A single arginine stands among the many acidic side chains of a mostly helical site on speckle-type POZ protein B-like from Uloborus diversus. The binder designed against this site is an antibody Fv.

Target sequence, possibly one domain of the protein: MFVSNLKENQENVVDLIDMDSTVAKAMLLYIYTREVDALSPEKTLELYVAADRYMLTELKEECRQYLSENMSSENVGEVFEIAELHSDDVLLKAAKNFFARNVKSILESEAWKEYSAQKPSPSVELLSYAIASNDLFCLK

Starting design: VH: EVQLVESGGGLVQPGGSLRLSCAASGFDIYFYGMHWVRQATGKGLEWVSGIDYFGEKYYPDSVKGRFTISRENAKNSLYLQMNSLRAGDTAVYYCARSPRLLSKRSRGMAVWGQGTTVTVSS VL: DIQMTQSPSTLSASVGDRVTITCRASQSIGKALAWYQQKPGKAPKLLIYKASNLESGVPSRFSGSGSGTEFTLTISSLQPDDFATYYCKQSLIGNTFGQGTKVEIK

Computed backbone of the complex, before any changes:
């Protein structure tokens, strides 16, 4: 296990040459120190995807927790789709709840207008969840 | 070195089929949006297919139903299956890479191959 | 679908000239616009993304502006290497290139 883990880390370092320098630096820091740098939500999402690709399970978990707490109108659509793609139920629920709590401001944002034009099916899914959640809020 | 190399072009009769390949090196296509763009002799650029990080496939009306984009991450390769070819499909076909996931909204294509030529003629 | 119209189609200019190329979208695309340079026999080269952001390695004499439906590529002082065909491209819904603007030596 240790030798196999070390080989995977070395191969991941070679593959990191082609990624964003901030993300590559954060991944290298994790590989060598097990520490996770604070990044913007946007860079943390890239790190999540990279950690999944290279099977860095604990790094992926750290990224999931950060993303669950730090979404915005700029990234909620991508976070939702990535959570679906990776079958990440915790992150998926966080994205859906963030969307529902902020639906008015998200719908008015330029980021959402672009996202929904490009991704109608996930957009309808998020909107349907928000409508159901806000209706339940009114029934309290 | 980041590189895209197209192959599979050739002469084909109308109604025929052809499969284009694009081999990527120096980067992992898993993280990127990938595209096919064509250019007929003396004409402008025309986007004909894209596939994003999530695996969602996109086509303009001019090729929808006839062309299929796919990728094989294990071989670091992109493909374009072209069916029911017409004379109007004659062009140089480029493979192109858009930015990484977080830049997908820009949709700028910064890395291009040198192209492969498709000729549809009887 | 979103149509992209460039003007002019052809432009004759001398080294040192300020060159302006415009691109019009048939509907608002926000800032989902890129500019490309293409020389004969070569693949296109990305210059500008998100309407105004300069791609890495592109000379600072290139600049982009605009949003919505009207966009401009400016070359502040034309160099010999800049004689080429320029394309705008929208990326809001699919991708659509403009018809191109050929910049020729006067």
């Amino acid at each position: 296990m240790f030798v196999s883990n070390l080989k995977e880390n070395q191969e991941n370092v070679v593959d990191l040459i082609d990624m964003d320098s901030t993300v590559a630096k954060a991944m290298l820091l994790y590989i060598y120190t097990r520490e996770v740098d604070a990044l913007s939500p946007e860079k943390t999402l890239e790190l999540y995807v990279a950690a999944d690709r290279y099977m860095l399970t604990e790094l992926k978990e750290e990224c999931r927790q950060y993303l669950s707490e730090n979404m915005s109108s700029e990234n909620v659509g991508e976070v939702f789709e990535i959570a679906e793609l990776h079958s990440d139920d915790v992150l998926l629920k966080a994205a859906k709840n963030f969307f529902a709590r902020n639906v008015k401001s998200i719908l008015e944002s330029e980021a959402w207008k672009e996202y929904s034009a490009q991704k109608p099916s996930p957009s309808v899914e998020l909107l349907s969840y928000a409508i159901a959640s806000n209706d339940l809020f009114c029934l309290k | 070195e980041v590189q895209l190399v197209e192959s599979g072009g050739g002469l084909v009769q109308p109604g025929g089929s052809l499969r284009l390949s694009c081999a990527a090196s120096g980067f992992d296509i898993y993280f990127y949006g990938m595209h096919w763009v064509r250019q007929a002799t003396g004409k402008g650029l025309e986007w004909v297919s894209g596939i994003d990080y999530f695996g969602e496939k996109y086509y303009p009306d001019s090729v929808k139903g006839r062309f299929t984009i796919s990728r094989e991450n294990a071989k670091n390769s992109l493909y374009l299956q072209m069916n029911s070819l017409r004379a109007g499909d004659t062009a140089v076909y480029y493979c192109a890479r858009s930015p990484r996931l977080l830049s997908k909204r820009s949709r700028g294509m910064a890395v291009w191959g040198q192209g492969t030529t498709v000729t549809v003629s009887s | 679908d979103i149509q992209m119209t460039q003007s002019p189609s052809t432009l004759s200019a001398s080294v040192g000239d300020r060159v302006t190329i415009t691109c019009r979208a048939s509907q608002s695309i926000g800032k989902a616009l890129a500019w490309y340079q293409q020389k004969p026999g070569k693949a296109p080269k990305l210059l500008i993304y998100k309407a105004s952001n300069l791609e890495s390695g592109v000379p600072s004499r290139f600049s982009g502006s605009g949003s919505g439906t009207e966009f401009t590529l400016t070359i502040s002082s034309l160099q010999p290497d800049d004689f080429a065909t320029y394309y705008c491209k929208q990326s809001l819904i699919g991708n659509t290139f403009g018809q191109g603007t050929k910049v020729e030596i006067k």

All structures and outcomes here are computed rather than measured, with each effect drawn from a comparison of predicted complexes. Binder residues are marked HC (heavy chain) or LC (light chain), and unmarked residues are the target's. Numbering runs sequentially along each chain and follows no antibody scheme. Each mutant is made from the working design, the best one so far, and compared with it.

## HC Y30A + R100T

The predicted binding of HC Y30A + R100T is far weaker than that of the starting design. HC Tyr30 in CDR-H1 lies against Arg53, the site's arginine, while HC Arg100 in CDR-H3 touches Met19 and forms a salt bridge with Glu46. With both shortened, the antibody cannot be placed reliably. Lost packing and lost charge pairing are both plausible causes, and the double mutant does not separate them.

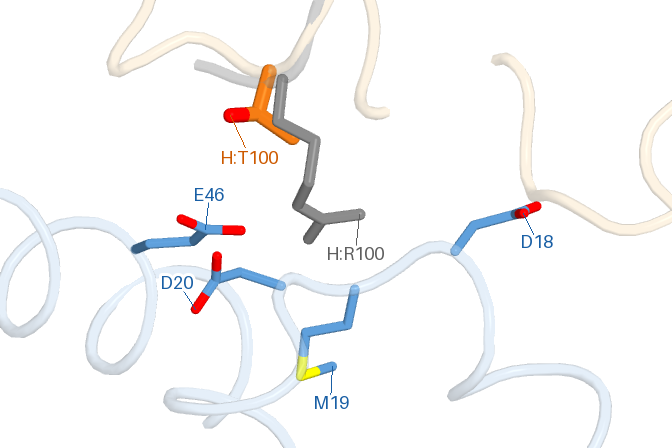
HC R100T near Asp18, Met19, Asp20 and Glu46, with the old side chain in gray, the new one in orange and target residues in blue. In every panel, a dashed line is a polar contact in that particular model; the text follows the consensus of the predictions, so the two can differ.

## HC D28Q + L102R

Built from the same design, HC D28Q + L102R is modelled as a much weaker binder. Originally HC Asp28 pairs with Arg53, and HC Leu102 rests on Leu45 and Glu46. The mutant has no dependable binding mode. Glutamine removes a complementary charge and arginine puts a long, charged side chain on a partly nonpolar surface, so either could be responsible.

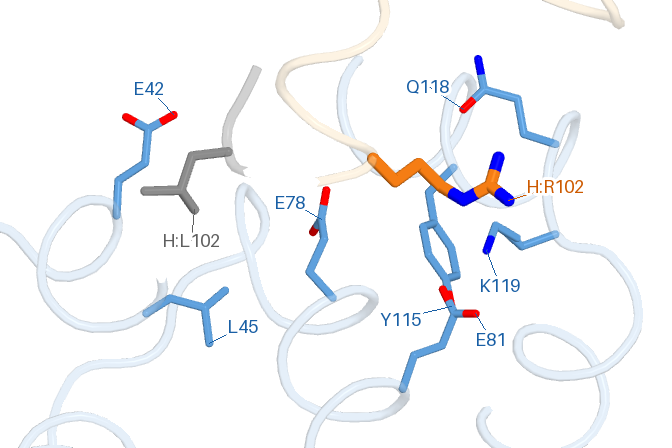
HC L102R, laid onto the earlier design's pose, with Glu42, Leu45, Glu78 and Glu81 among the target residues shown.

## HC F31I

With HC F31I, binding is expected to fall sharply. HC Phe31 in CDR-H1 nestles against Val49, Ala50, Arg53 and Tyr54, whereas the isoleucine mutant finds no convincing position on the target. Isoleucine is also hydrophobic, which suggests that this patch needs the size and flat face of a ring.

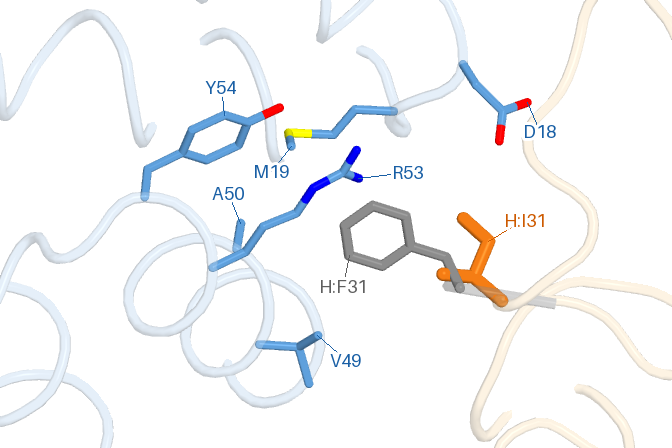
HC F31I beside Val49, Ala50, Arg53 and Tyr54.

## HC D52E + R105A

For HC D52E + R105A, computed binding is far weaker than that of the working design. Both original residues make salt bridges, HC Asp52 in CDR-H2 with Lys119 and HC Arg105 in CDR-H3 with Glu78. Glutamate keeps the charge but extends its reach, and alanine cannot form a bridge at all. The mutant's placement is too uncertain to show new contacts, and neither mutation can be singled out.

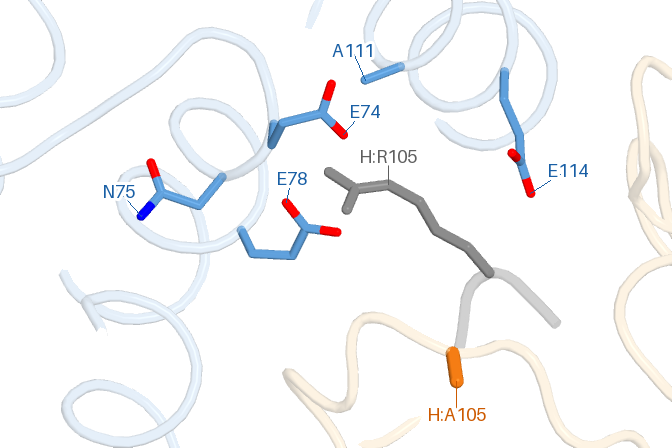
HC R105A, laid onto the earlier design's pose, near Glu74, Asn75, Glu78 and Glu114.

## HC E56D

HC E56D is predicted to be the stronger binder and becomes the working design. At this CDR-H2 position, glutamate and aspartate both form a salt bridge with Lys119 and both sit near the like charge of Glu81. The contacts therefore do not explain the gain, though a shorter side chain may give up less freedom when it pairs.

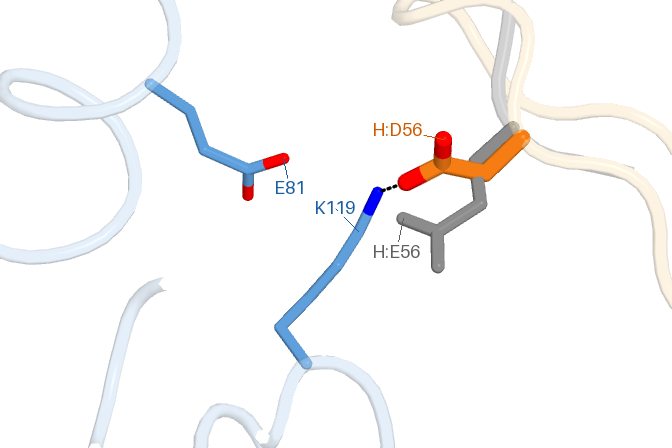
HC E56D with Glu81 and Lys119.

## HC F31K

Once HC F31K is introduced, binding is expected to drop steeply. The ring that covers Val49, Ala50, Arg53 and Tyr54 is gone, and no trustworthy pose emerges. A flexible lysine probably cannot reproduce that packing, and it would also bring a positive charge close to Arg53.

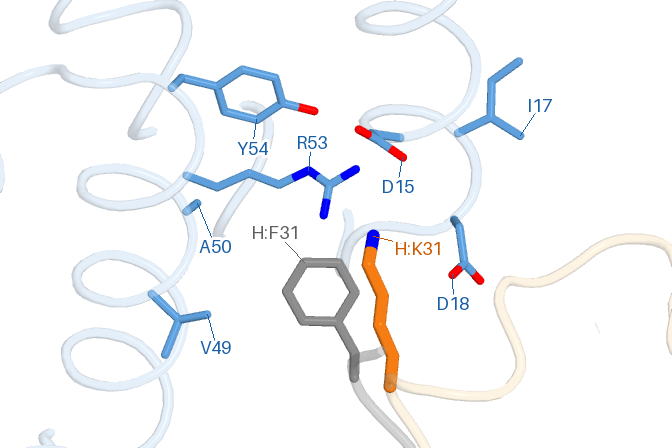
HC F31K with Asp18, Val49, Ala50, Arg53 and Tyr54.

## HC F54L

The modelled binding of HC F54L is weaker than that of the working design. HC Phe54 in CDR-H2 spans Glu81, Ile82 and Leu85, but leucine reaches only Glu81. Next door, HC Tyr53 loses its contact with Leu85 and its hydrogen bond to His86, and HC Arg105 leaves Tyr115. The ring appears both to cover the nonpolar face of this helix and to help seat its neighbor.

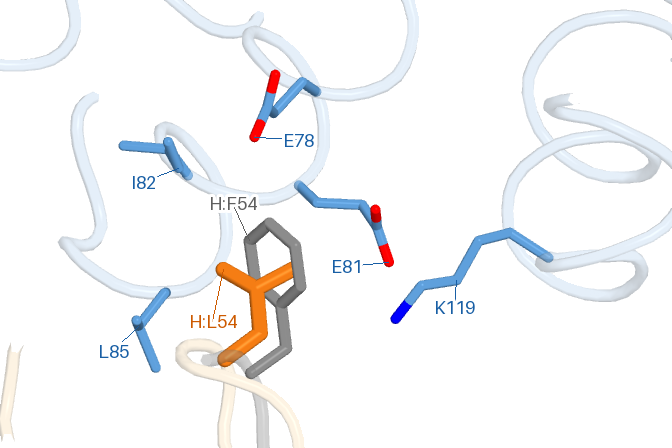
HC F54L facing Glu81, Ile82 and Leu85.

## HC F27Y + LC G30Y

HC F27Y + LC G30Y is computed to be the stronger binder, and both mutations carry forward. HC residue 27 lies against Asp18 with either ring. In CDR-L1, LC Gly30 has no consistent contact, whereas LC Tyr30 lies across Glu110, Lys113 and Glu114.

CDR-H3 changes partners too. HC Lys104 gains packing and a backbone hydrogen bond at Glu74, HC Arg105 trades Glu78 and Tyr115 for Glu114, and HC Arg100 leaves Met19. The added light-chain surface is a plausible source of the gain, but this mutant alone cannot assign the credit.

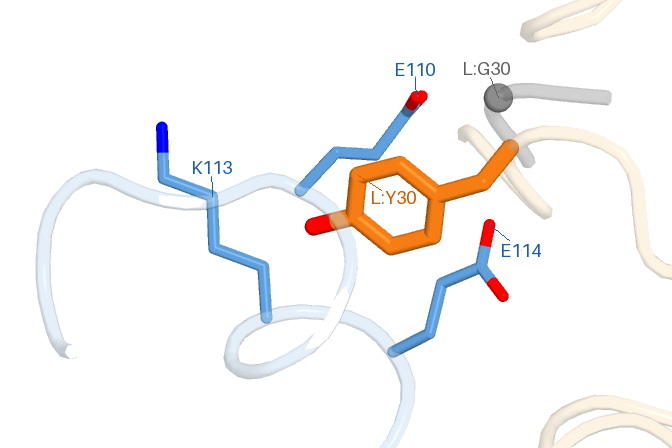
LC G30Y beside Glu110, Lys113 and Glu114.

## HC Y30D

With HC Y30D, binding is expected to decrease. Aspartate replaces the tyrosine's packing against Arg53 with a salt bridge to the same residue, but neighboring HC Phe31 loses Val49, Ala50 and Tyr54. The new charge pair apparently does not make up for the aromatic packing lost along the loop.

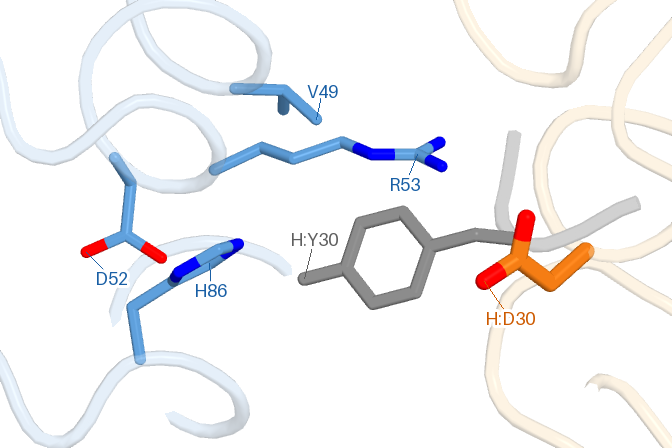
HC Y30D with the target's Val49, Asp52, Arg53 and His86.

## HC F31L

The predicted binding of HC F31L is far weaker than that of the working design. Where phenylalanine fits against Val49, Ala50, Arg53 and Tyr54, leucine leaves the complex without a reliable arrangement. Isoleucine, lysine and leucine all fare alike, pointing to a need for the ring's shape as well as its hydrophobicity.

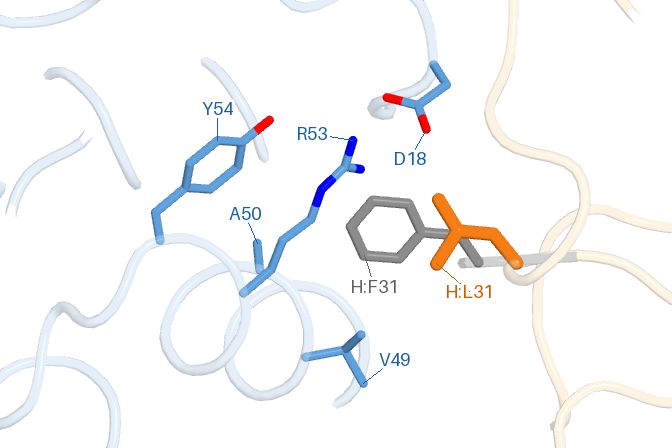
HC F31L near Asp18, Val49, Ala50, Arg53 and Tyr54.

## HC L102V

HC L102V is modelled as neither a stronger nor a weaker binder, and it is not kept. In the working design, HC Leu102 touches Leu45, Glu46, Val49, Glu78 and Ile82, while valine touches only Glu42. HC Leu101 picks up Val49, and HC Arg105 loses Glu114. The adjacent leucine may partly compensate, which would explain why so broad a set of contacts can go at little cost.

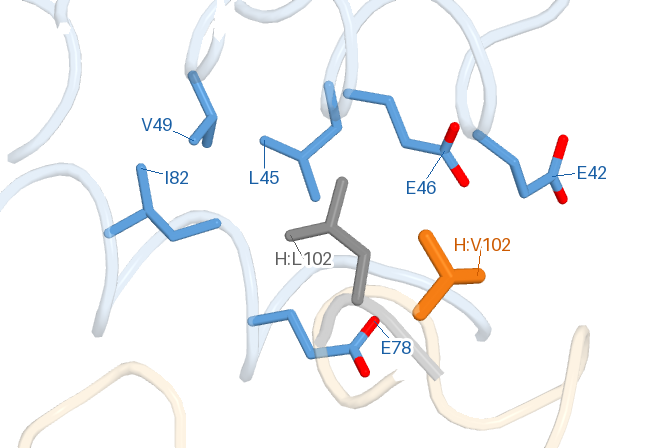
HC L102V among Glu42, Leu45, Glu46, Val49, Glu78 and Ile82.

## HC D28T

Once HC D28T is made, binding is expected to decline. The salt bridge from HC Asp28 to Arg53 gives way to a backbone hydrogen bond with Asp18. HC Phe31 loses Ala50 and Tyr54, and HC Lys104 loses its hydrogen bond to Glu74. New contacts from HC Arg100 to Asp20 and from HC Arg105 to Glu78, including a salt bridge, do not offset this. The aspartate probably helps hold CDR-H1 where its phenylalanine packs best.

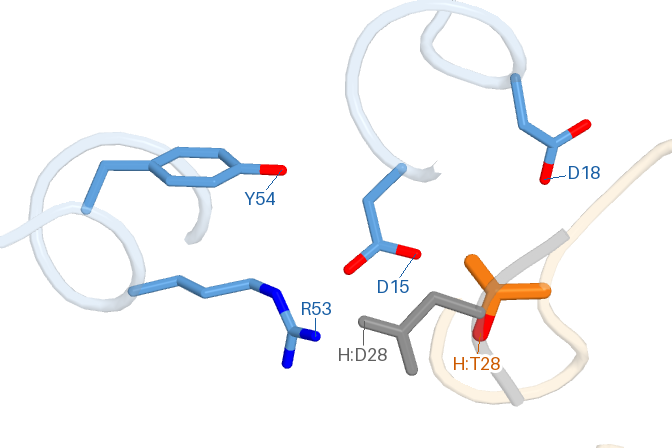
HC D28T with Asp15, Asp18, Arg53 and Tyr54.

## LC Y30D

For LC Y30D, computed binding is weaker than that of the working design. The tyrosine's contacts with Glu110, Lys113 and Glu114 disappear, and the aspartate sits near the like charge of Glu110. Elsewhere, HC Tyr30 gains a hydrogen bond to the target's Asp52. The result supports a useful role for LC Tyr30, although lost packing and added repulsion may both contribute.

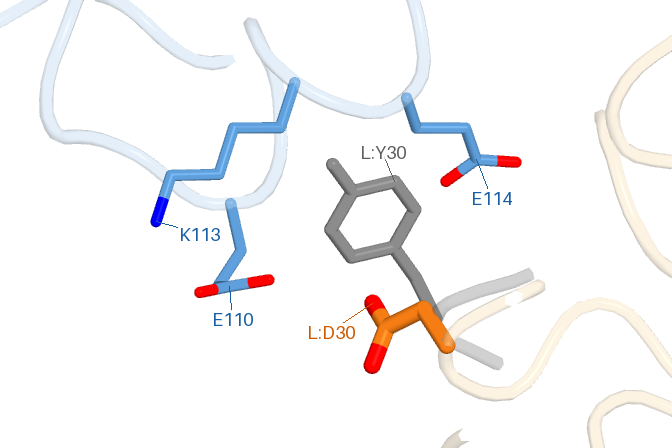
LC Y30D facing Glu110, Lys113 and Glu114.

## HC R100Y

HC R100Y is predicted to be the stronger binder and becomes the working design. By this stage HC Arg100 only grazes Glu46, whereas tyrosine lies against that residue and hydrogen-bonds to its backbone. HC Leu101 gains Val49, while HC Leu102 leaves Leu45 and Glu46 and HC Tyr32 loses a hydrogen bond to Asp18. A well-seated ring seems to be worth more here than an opposite charge that hardly engages.

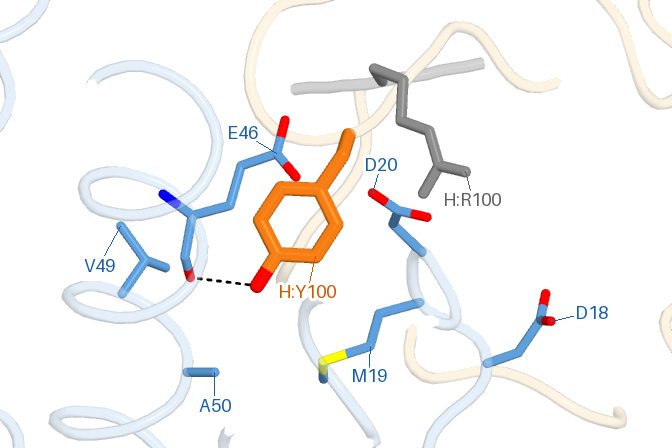
HC R100Y near Met19, Glu46, Val49 and Ala50.

## HC Y32F + F54Q

With HC Y32F + F54Q, binding is expected to decrease greatly. HC residue 32 only brushes Asp18 before and after. HC Gln54 hydrogen-bonds to Glu81 but gives up the ring's packing across Glu81, Ile82 and Leu85. HC Leu101 loses Val49, and HC Leu102 gains a backbone hydrogen bond with Glu78. Given the HC F54L result, the missing ring probably contributes, though a cost from HC Y32F cannot be excluded.

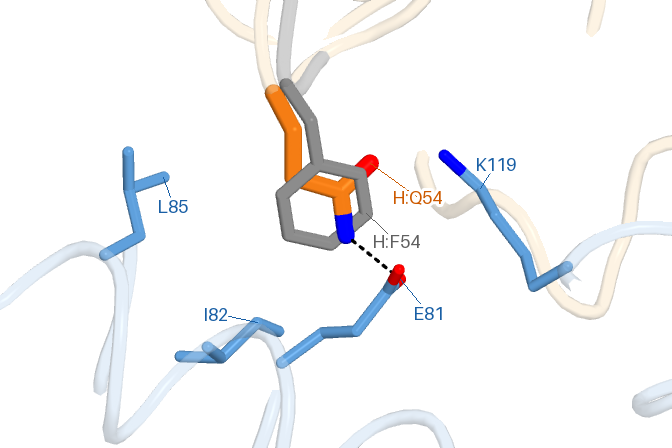
HC F54Q with Glu81, Ile82, Leu85 and Lys119.

## HC K104N

The modelled binding of HC K104N is on par with that of the working design, which stays unchanged. HC Lys104 in CDR-H3 no longer has a persistent partner on the target, and asparagine finds none either. The position seems to contribute little in this design.

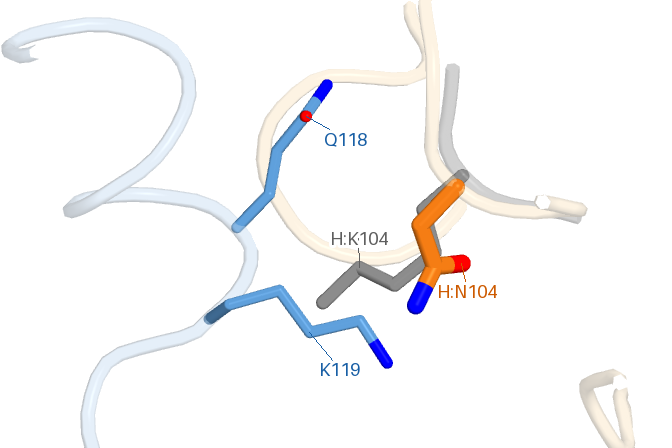
HC K104N shown with Gln118 and Lys119.

## HC L101V

HC L101V is computed to bind neither more nor less strongly, so the leucine stays. HC Leu101 touches Leu45, Glu46 and Val49, and valine retains only Val49, while HC Arg105 gains a contact with Lys119. As at HC position 102, a smaller nonpolar side chain appears sufficient.

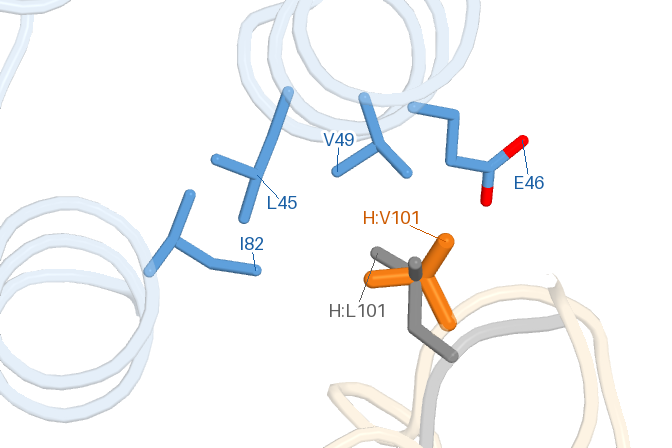
HC L101V beside Leu45, Glu46, Val49 and Ile82.

## The final design

The best design overall is the HC R100Y mutant, which carries HC F27Y + E56D + R100Y and LC G30Y. It is predicted to bind far better than the starting design, with moderate confidence in the modelled interface.

Final sequence: VH: EVQLVESGGGLVQPGGSLRLSCAASGYDIYFYGMHWVRQATGKGLEWVSGIDYFGDKYYPDSVKGRFTISRENAKNSLYLQMNSLRAGDTAVYYCARSPYLLSKRSRGMAVWGQGTTVTVSS VL: DIQMTQSPSTLSASVGDRVTITCRASQSIYKALAWYQQKPGKAPKLLIYKASNLESGVPSRFSGSGSGTEFTLTISSLQPDDFATYYCKQSLIGNTFGQGTKVEIK

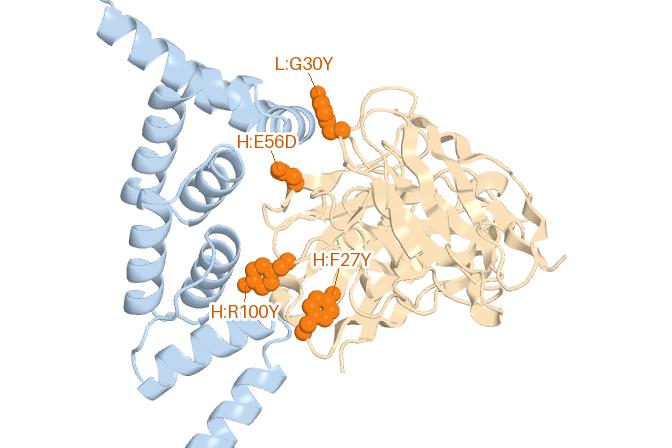
The whole final complex, with the target in pale blue, the binder in pale orange and the side chains that differ from the start as orange spheres.

## What the target wants

The predictions favor aromatic side chains laid against the target's helices. The clearest cases are HC Phe31 on Val49, Ala50, Arg53 and Tyr54, and HC Phe54 on Glu81, Ile82 and Leu85, with HC Tyr53 alongside reaching His86. Tyrosine is favored where the surface is made of long charged side chains, as with HC Tyr30 on Arg53, HC Tyr100 on Glu46 and LC Tyr30 on Glu110, Lys113 and Glu114.

Around these rings, the predictions favor short acidic residues facing the target's positive charges: HC Asp28 at Arg53 and HC Asp56 at Lys119. HC Asp52 also pairs with Lys119, and HC Arg105 with Glu78, though their separate contributions are untested. HC positions 101 and 102 each tolerate valine, and HC position 104 tolerates asparagine.

The changes to avoid are aliphatic or polar replacements for HC Phe31 and HC Phe54, an acidic residue beside Glu110, and CDR-H1 mutations that gain a polar contact while loosening the fit of HC Phe31.